Minibinder design against the STAS domain-containing protein from Amycolatopsis magusensis

Target sequence: MNTLTVATKTSSEGAVLVVAGDLDFASAPLVREALEGVQVTAGQSLVLDLGGMTFCDSGGLTALVAARHQAVEAGAEIVLAAVPEHTRRILKLVGLESLFVLRPQA

Starting binder sequence: SNDDDDIDRAFIEILDFIRAQINLIRRIKEFDDDPDDGRLFARRLLRFVDEALRRVDRLGVNDEIRELLQRLREVVLRLLR

Computed backbone of the complex, before any changes:
Amino acid sequence: MNTLTVATKTSSEGAVLVVAGDLDFASAPLVREALEGVQVTAGQSLVLDLGGMTFCDSGGLTALVAARHQAVEAGAEIVLAAVPEHTRRILKLVGLESLFVLRPQA
Amino acid sequence: SNDDDDIDRAFIEILDFIRAQINLIRRIKEFDDDPDDGRLFARRLLRFVDEALRRVDRLGVNDEIRELLQRLREVVLRLLR
Repeated sequence: MNTLTVATKTSSEGAVLVVAGDLDFASAPLVREALEGVQVTAGQSLVLDLGGMTFCDSGGLTALVAARHQAVEAGAEIVLAAVPEHTRRILKLVGLESLFVLRPQA
Repeated sequence: SNDDDDIDRAFIEILDFIRAQINLIRRIKEFDDDPDDGRLFARRLLRFVDEALRRVDRLGVNDEIRELLQRLREVVLRLLR
């Protein structure tokens, strides 16, 4: 079991959550806890930097959707950056890819 | 029995997750370009289910939940084939 880390960065553009390790059913609450500490507003972006993510299951996908919900509620853009190719294929397979703005790099 | 209700709720969430993972693994095995992805997910899910079964034994959860977990475990084993 890999330990998940979530580091939050803020700027004039909004917030970046840097996710490293396995994002799965057991670790997904760490993302939700980090989201509780994030404030973004209209015109800003909530960015999830997934470049360090090594695994993602349906529990992890649900956490990504929760982040989207929070961004949309605030009128902010939701961005997934550096999504590992394996995970991007799964997002596409389950019909979630179009819900996010995808960037190749953070 | 609020503690029992909390334990039952936790296992309901676990069961829902296992069912969701089984469905995802089936779609991966059928549609994903890399078929080894399905086996990776199934192996990780099997470990999760085995841990859940150990927790059921320790916490004394009712036999119905244990039996459901065991049936789901058999489904996961078939996904590894």

All structures and binding effects here are computed, and only experiment could confirm them.

Candidate 1. Gln21Asn/Arg44Leu. Binder Gln21, in helix 1, touches target Asp57 and hydrogen-bonds to Ser58; Arg44, in helix 2, forms salt bridges with target Asp22 and Asp24 and rests against Phe55. When the pair is modeled, the complex is greatly destabilized, so the starting design remains the running best. No reliable pose emerges. Asparagine may fall short of Ser58 and leucine cannot pair with aspartates, but these effects are not separated.

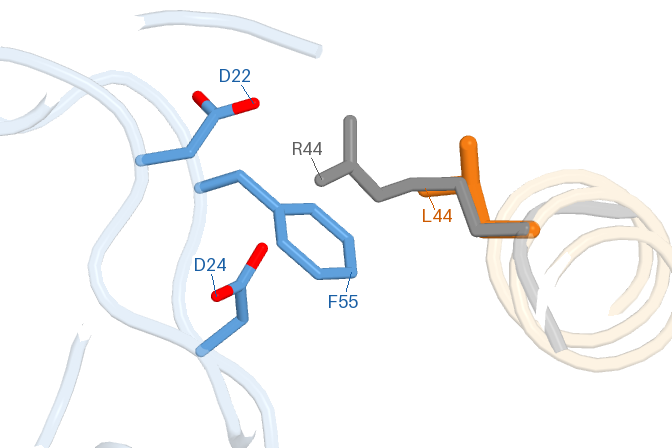
Arg44Leu overlaid on the earlier pose near target Asp22, Asp24 and Phe55, with the old side chain gray, the new one orange and target residues blue. These views use one predicted model apiece and draw its polar contacts as dashes; the discussion ignores those that don't recur across predictions.

Candidate 2. Ile28Leu/Asp37Leu. Binder Ile28, in helix 1, lies against target Ile90; Asp37, in helix 2, hydrogen-bonds to target His86 and pairs with Arg89. This binder is predicted to be tighter and becomes the running best. Leu28 meets target Leu93 instead, Leu37 leans on His86, and binder Leu40 loses target Phe55. Nonpolar contact may suit this helical face of the target, though neither mutation can be credited alone.

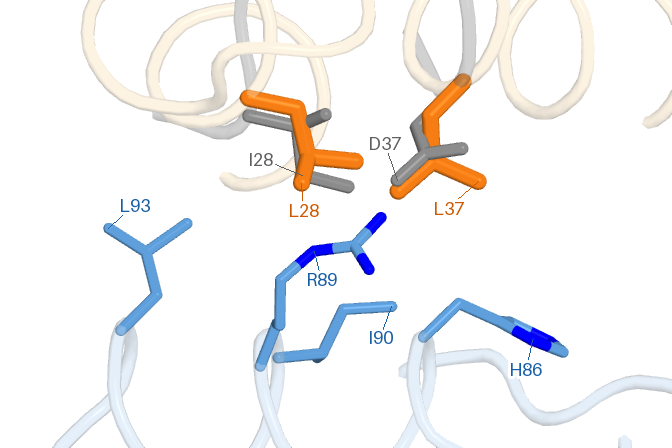
Asp37Leu and Ile28Leu with target His86, Arg89, Ile90 and Leu93.

Candidate 3. Asp6Arg. Binder Asp6, early in helix 1, has no lasting contact with the target. The modeled interface is plausibly as stable as before, and the mutation is not kept. Arg6 also stays clear of the target, which probably explains why reversing the charge matters little.

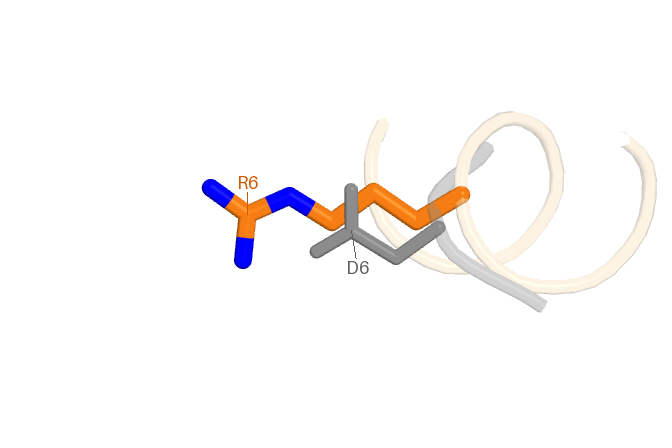
Asp6Arg, with no target residue near enough to draw.

Candidate 4. Phe17Leu. In the running best, the helix 1 ring of Phe17 covers target Phe25, Asp57 and Gly59. Modeling the mutation destabilizes the complex severely, and it is dropped. The binder has no dependable placement. Leucine is still hydrophobic, so the broad, flat shape of the ring seems to matter.

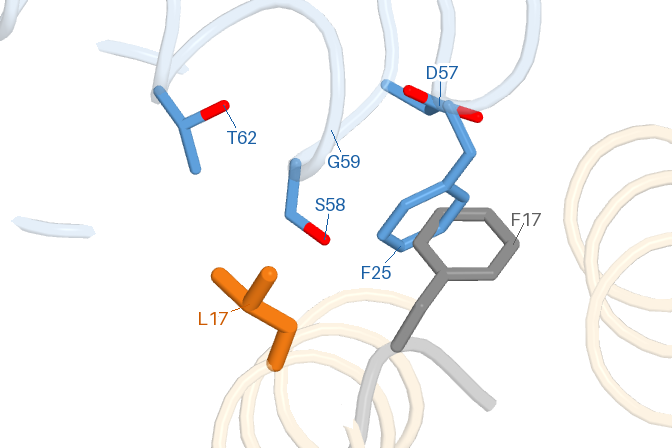
Phe17Leu beside target Phe25, Asp57, Ser58 and Gly59.

Candidate 5. Phe17His/Leu28Gln. Binder Phe17 sits against target Phe25, Asp57 and Gly59, and Leu28 against target Leu93. The prediction is a looser binder, so the running best stands. His17 keeps Phe25 and hydrogen-bonds to Ser58 but leaves Asp57 and Gly59, while Gln28 still reaches Leu93. Binder Asp34 gains a salt bridge to target Arg89, and Leu40 regains Phe55. Either polar replacement could be a poorer match for a nonpolar neighbor.

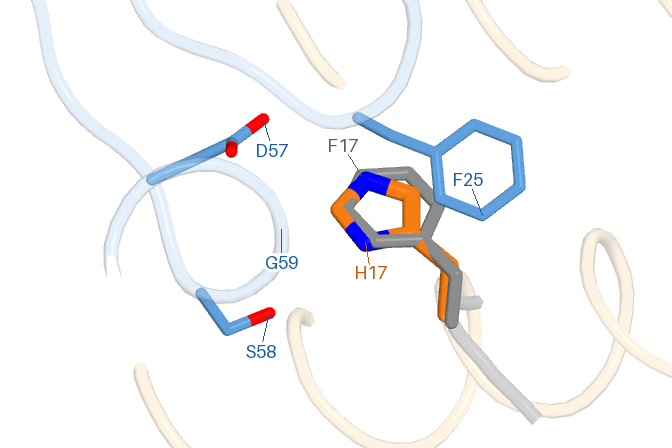
Phe17His with target Phe25, Asp57, Ser58 and Gly59.

Candidate 6. Arg44Tyr. Binder Arg44 pairs with target Asp22 and Asp24 alongside Phe55. The computed interface is far less stable, and the mutation is discarded. No trustworthy pose is found. Tyrosine could in principle lie against Phe55, but it brings no positive charge to the acidic loop, a likely reason for the loss.

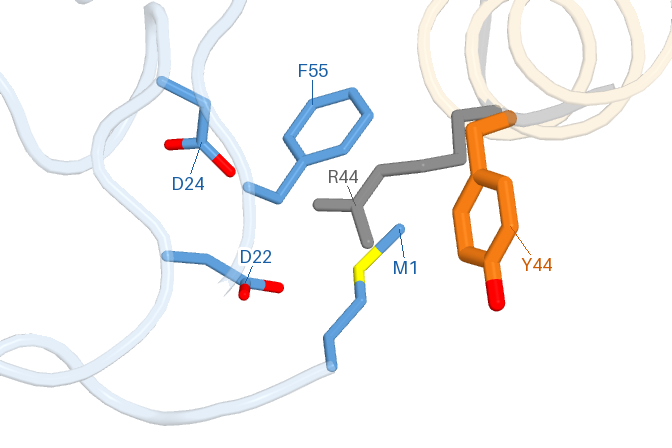
Arg44Tyr overlaid on the earlier pose near target Asp22, Asp24 and Phe55.

Candidate 7. Leu28Met/Arg44Lys. Binder Leu28 contacts target Leu93, and Arg44 spans target Asp22 and Asp24. In the model the complex is strongly destabilized, so neither mutation is kept. Met28 only grazes Leu93. Lys44 retains Asp22 and Phe55 but misses Asp24, and binder Asp34 pairs with target Arg89. Lysine's compact amine may not bridge the aspartates as arginine's wide guanidinium does, although Met28 could share the blame.

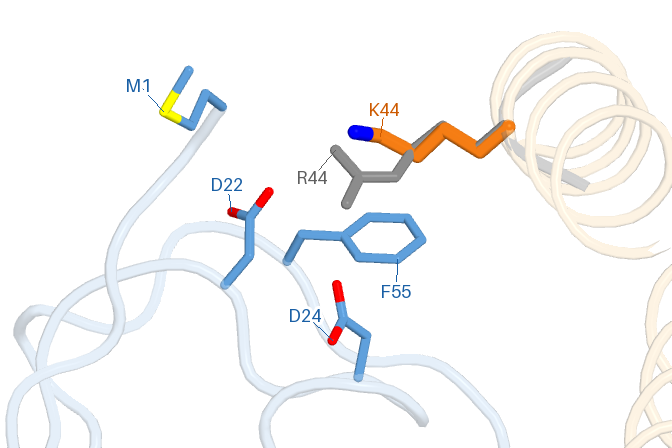
Arg44Lys with target Asp22, Asp24 and Phe55.

Candidate 8. Phe17Val/Gln21His. These binder residues sit a helical turn apart, Phe17 on target Phe25, Asp57 and Gly59, and Gln21 hydrogen-bonded to Ser58, including its backbone. Predicted binding is much looser than for the running best, which stays. The model cannot place the binder with confidence. Valine is probably too small to replace the ring, and histidine may not reproduce glutamine's hydrogen bonds.

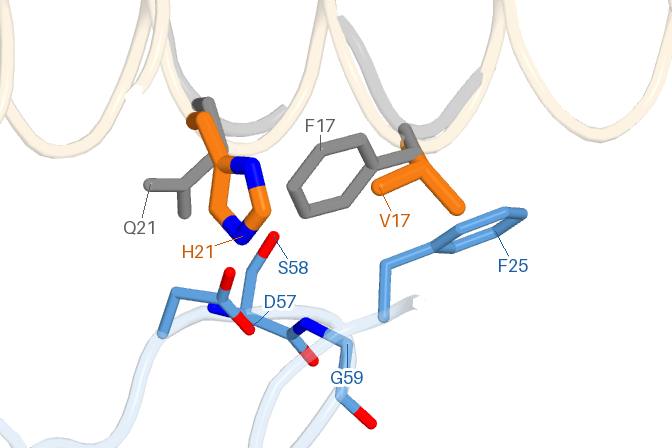
Phe17Val and Gln21His overlaid on the earlier pose near target Phe25, Asp57, Ser58 and Gly59.

Candidate 9. Phe41Gln. Binder Phe41, in helix 2, touches target Phe55, Cys56, Asp57 and Ile90. The interface is predicted to be more stable, making this the running best. Gln41 stays against Phe55 and hydrogen-bonds to the backbone of Cys56. Binder Leu37 now meets target Arg89, and Leu40 returns to Phe55. The amide likely satisfies a loop backbone group that a phenyl ring cannot, and its slimmer shape may let helix 2 settle.

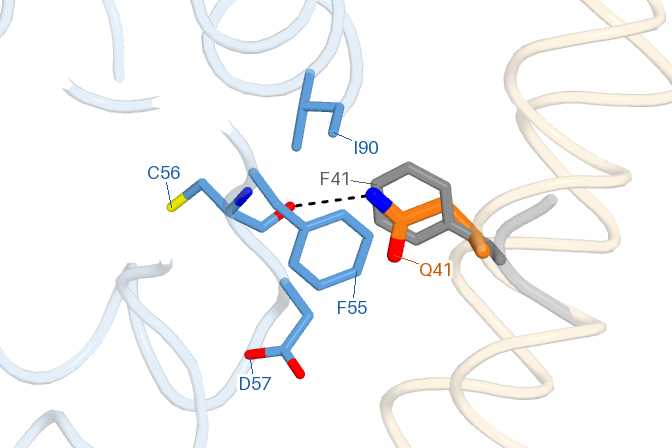
Phe41Gln with target Phe55, Cys56, Asp57 and Ile90.

Candidate 10. Arg43Asp/Glu64Ser. Neither binder Arg43, in helix 2, nor Glu64, in helix 3, engages the target consistently. The modeled complex is essentially unaffected, and the pair is not adopted. Both new residues remain off the interface, which likely explains the tolerance; binder Leu37 picks up target Ile90 without evident benefit.

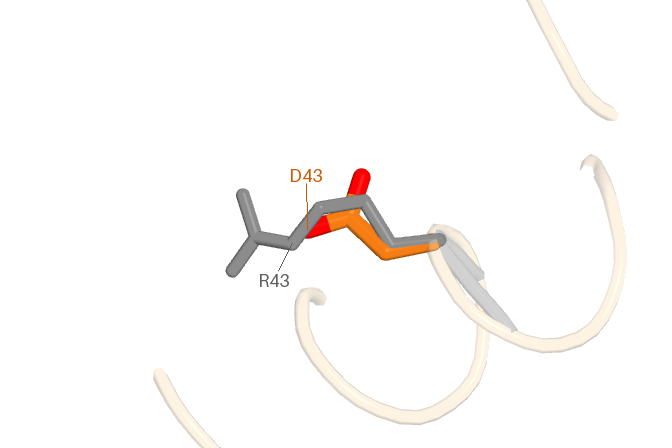
Arg43Asp, with no target residue within drawing range.

Candidate 11. Glu13Asp. Binder Glu13, in helix 1, just brushes target Phe25. Computed binding is on par with the running best, which is retained. Asp13 makes the same faint contact, suggesting that side-chain length matters little at this edge.

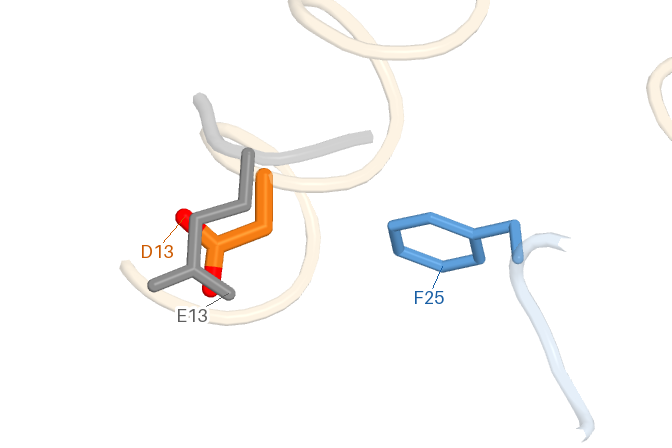
Glu13Asp next to target Phe25.

Candidate 12. Arg27Ile/Arg66Val. Binder Arg27, in helix 1, lies along target Leu93 and hydrogen-bonds to its backbone; Arg66, in helix 3, has no persistent target contact. The predicted interface is about as stable as before, and the pair is set aside. Ile27 only skims Leu93, and Val66 stays away. Binder Leu28 loses Leu93 and Leu37 loses Arg89, while Gln21 adds a backbone hydrogen bond to target Ser58. The Leu93 contacts may be dispensable, or the gain may offset them.

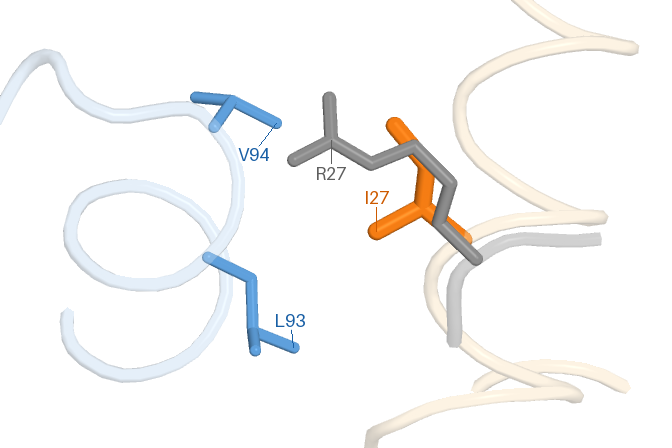
Arg27Ile near target Leu93 and Val94.

Candidate 13. Leu28Lys/Arg44Phe. Binder Leu28 rests on target Leu93, while Arg44 engages target Asp22, Asp24 and Phe55. Once modeled, the complex is heavily destabilized, and both mutations are rejected. No convincing pose remains. Losing the salt bridges could suffice, as with Arg44Tyr, so the effect of a charge beside Leu93 is unresolved.

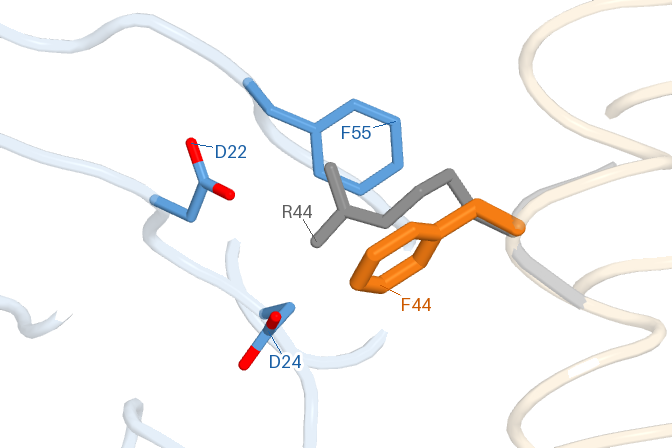
Arg44Phe overlaid on the earlier pose near target Asp22, Asp24 and Phe55.

Candidate 14. Phe17Leu/Phe48Asp. Binder Phe17 and Phe48, from helices 1 and 2, both contact target Phe25, with Phe17 also reaching Asp57 and Gly59. This binder is expected to be far looser than the running best and is not kept. Leu17 retains only Phe25; Asp48 touches that ring too, but sits near the like charge of target Asp57. Binder Leu45 gains Phe25, Ile14 loses it, and Leu37 leaves Arg89. Repulsion may contribute, but Phe17Leu alone was already very costly.

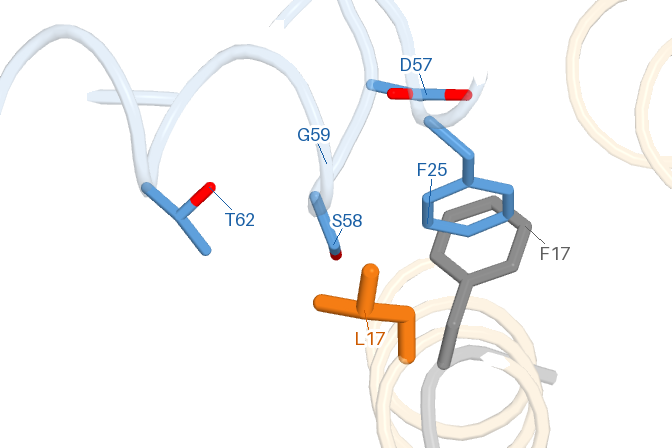
Phe17Leu with target Phe25, Asp57, Ser58 and Gly59.

Candidate 15. Phe48His. Binder Phe48 lies against target Phe25. The interface is less stable in the model, so the running best holds. His48 makes only glancing contact with target Asp24, Phe25, Ala26 and Asp57, and binder Leu37 loses Arg89. A smaller, more polar ring probably covers Phe25 less well.

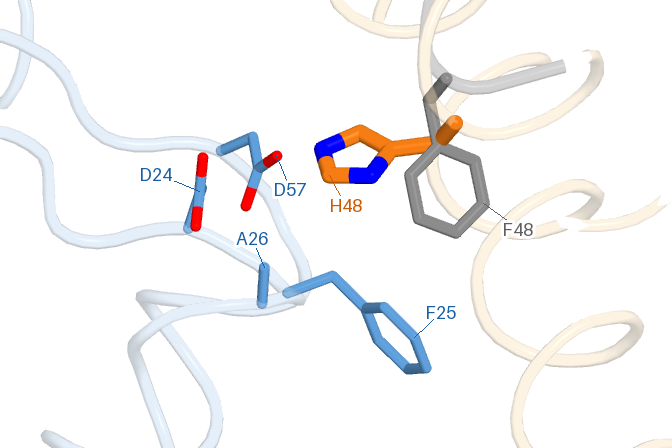
Phe48His among target Asp24, Phe25, Ala26 and Asp57.

Candidate 16. Phe31Ser. Binder Phe31, late in helix 1, leans on target Leu93. Modeling leaves the stability of the complex about unchanged, and the mutation is not carried forward. Ser31 no longer holds any target contact, which again suggests that Leu93 is a secondary site.

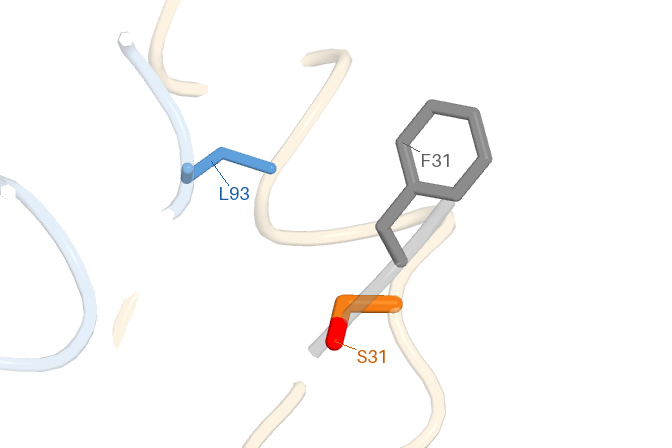
Phe31Ser near target Leu93.

Candidate 17. Leu37Met/Arg44Gln. Binder Leu37 touches target Arg89, and Arg44 ties together target Asp22 and Asp24 beside Phe55. Predicted binding is far weaker, and the running best is unchanged. The binder's position becomes uncertain. Glutamine can donate hydrogen bonds but lacks the charge, which fits the other losses at position 44; the part played by Met37 is unknown.

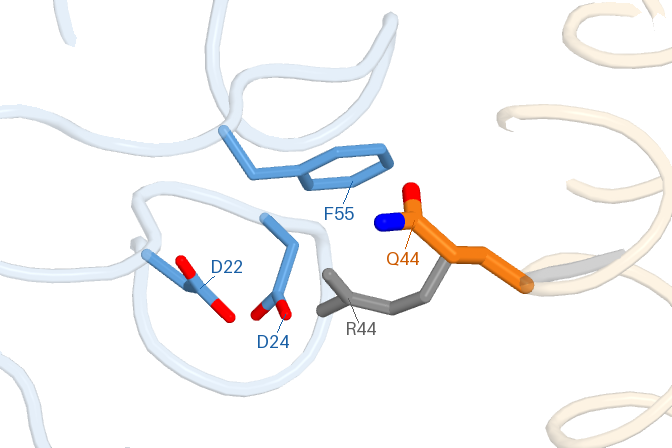
Arg44Gln overlaid on the earlier pose near target Asp22, Asp24 and Phe55.

The best design overall is candidate 9, carrying Ile28Leu/Asp37Leu/Phe41Gln. It is predicted to bind far better than the start, with a confidently modeled interface.

Final binder sequence: SNDDDDIDRAFIEILDFIRAQINLIRRLKEFDDDPDLGRLQARRLLRFVDEALRRVDRLGVNDEIRELLQRLREVVLRLLR

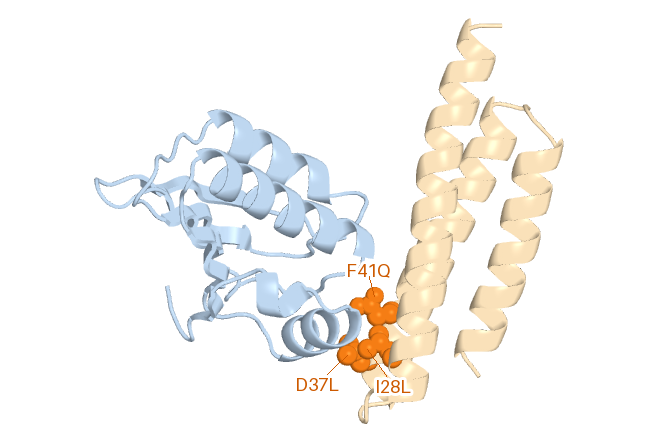
The final complex, with the target pale blue, the binder pale orange and side chains that differ from the start as orange spheres.

The predictions favor a binder that grips the target's loops with helices 1 and 2. Arginine at binder position 44 pairs with target Asp22 and Asp24, and every candidate replacing it fares far worse, even with lysine, though only tyrosine is tested alone. Phenylalanines at 17 and 48, joined by Ile14, cover target Phe25. Glutamine at 41 is preferred to phenylalanine, likely for its hydrogen bond to the target's Cys56 backbone. Glutamine at 21 bonds to target Ser58 and seems worth keeping, although it is never changed alone.

On the target's helical face, the models favor leucines at binder positions 28 and 37, supported only as a pair. Positions 27 and 31 appear tolerant, as do the peripheral or noncontacting 6, 13, 43, 64 and 66. The predictions argue against removing Arg44, against smaller or more polar side chains at 17 and 48, and, more tentatively, against a negative charge near target Asp57.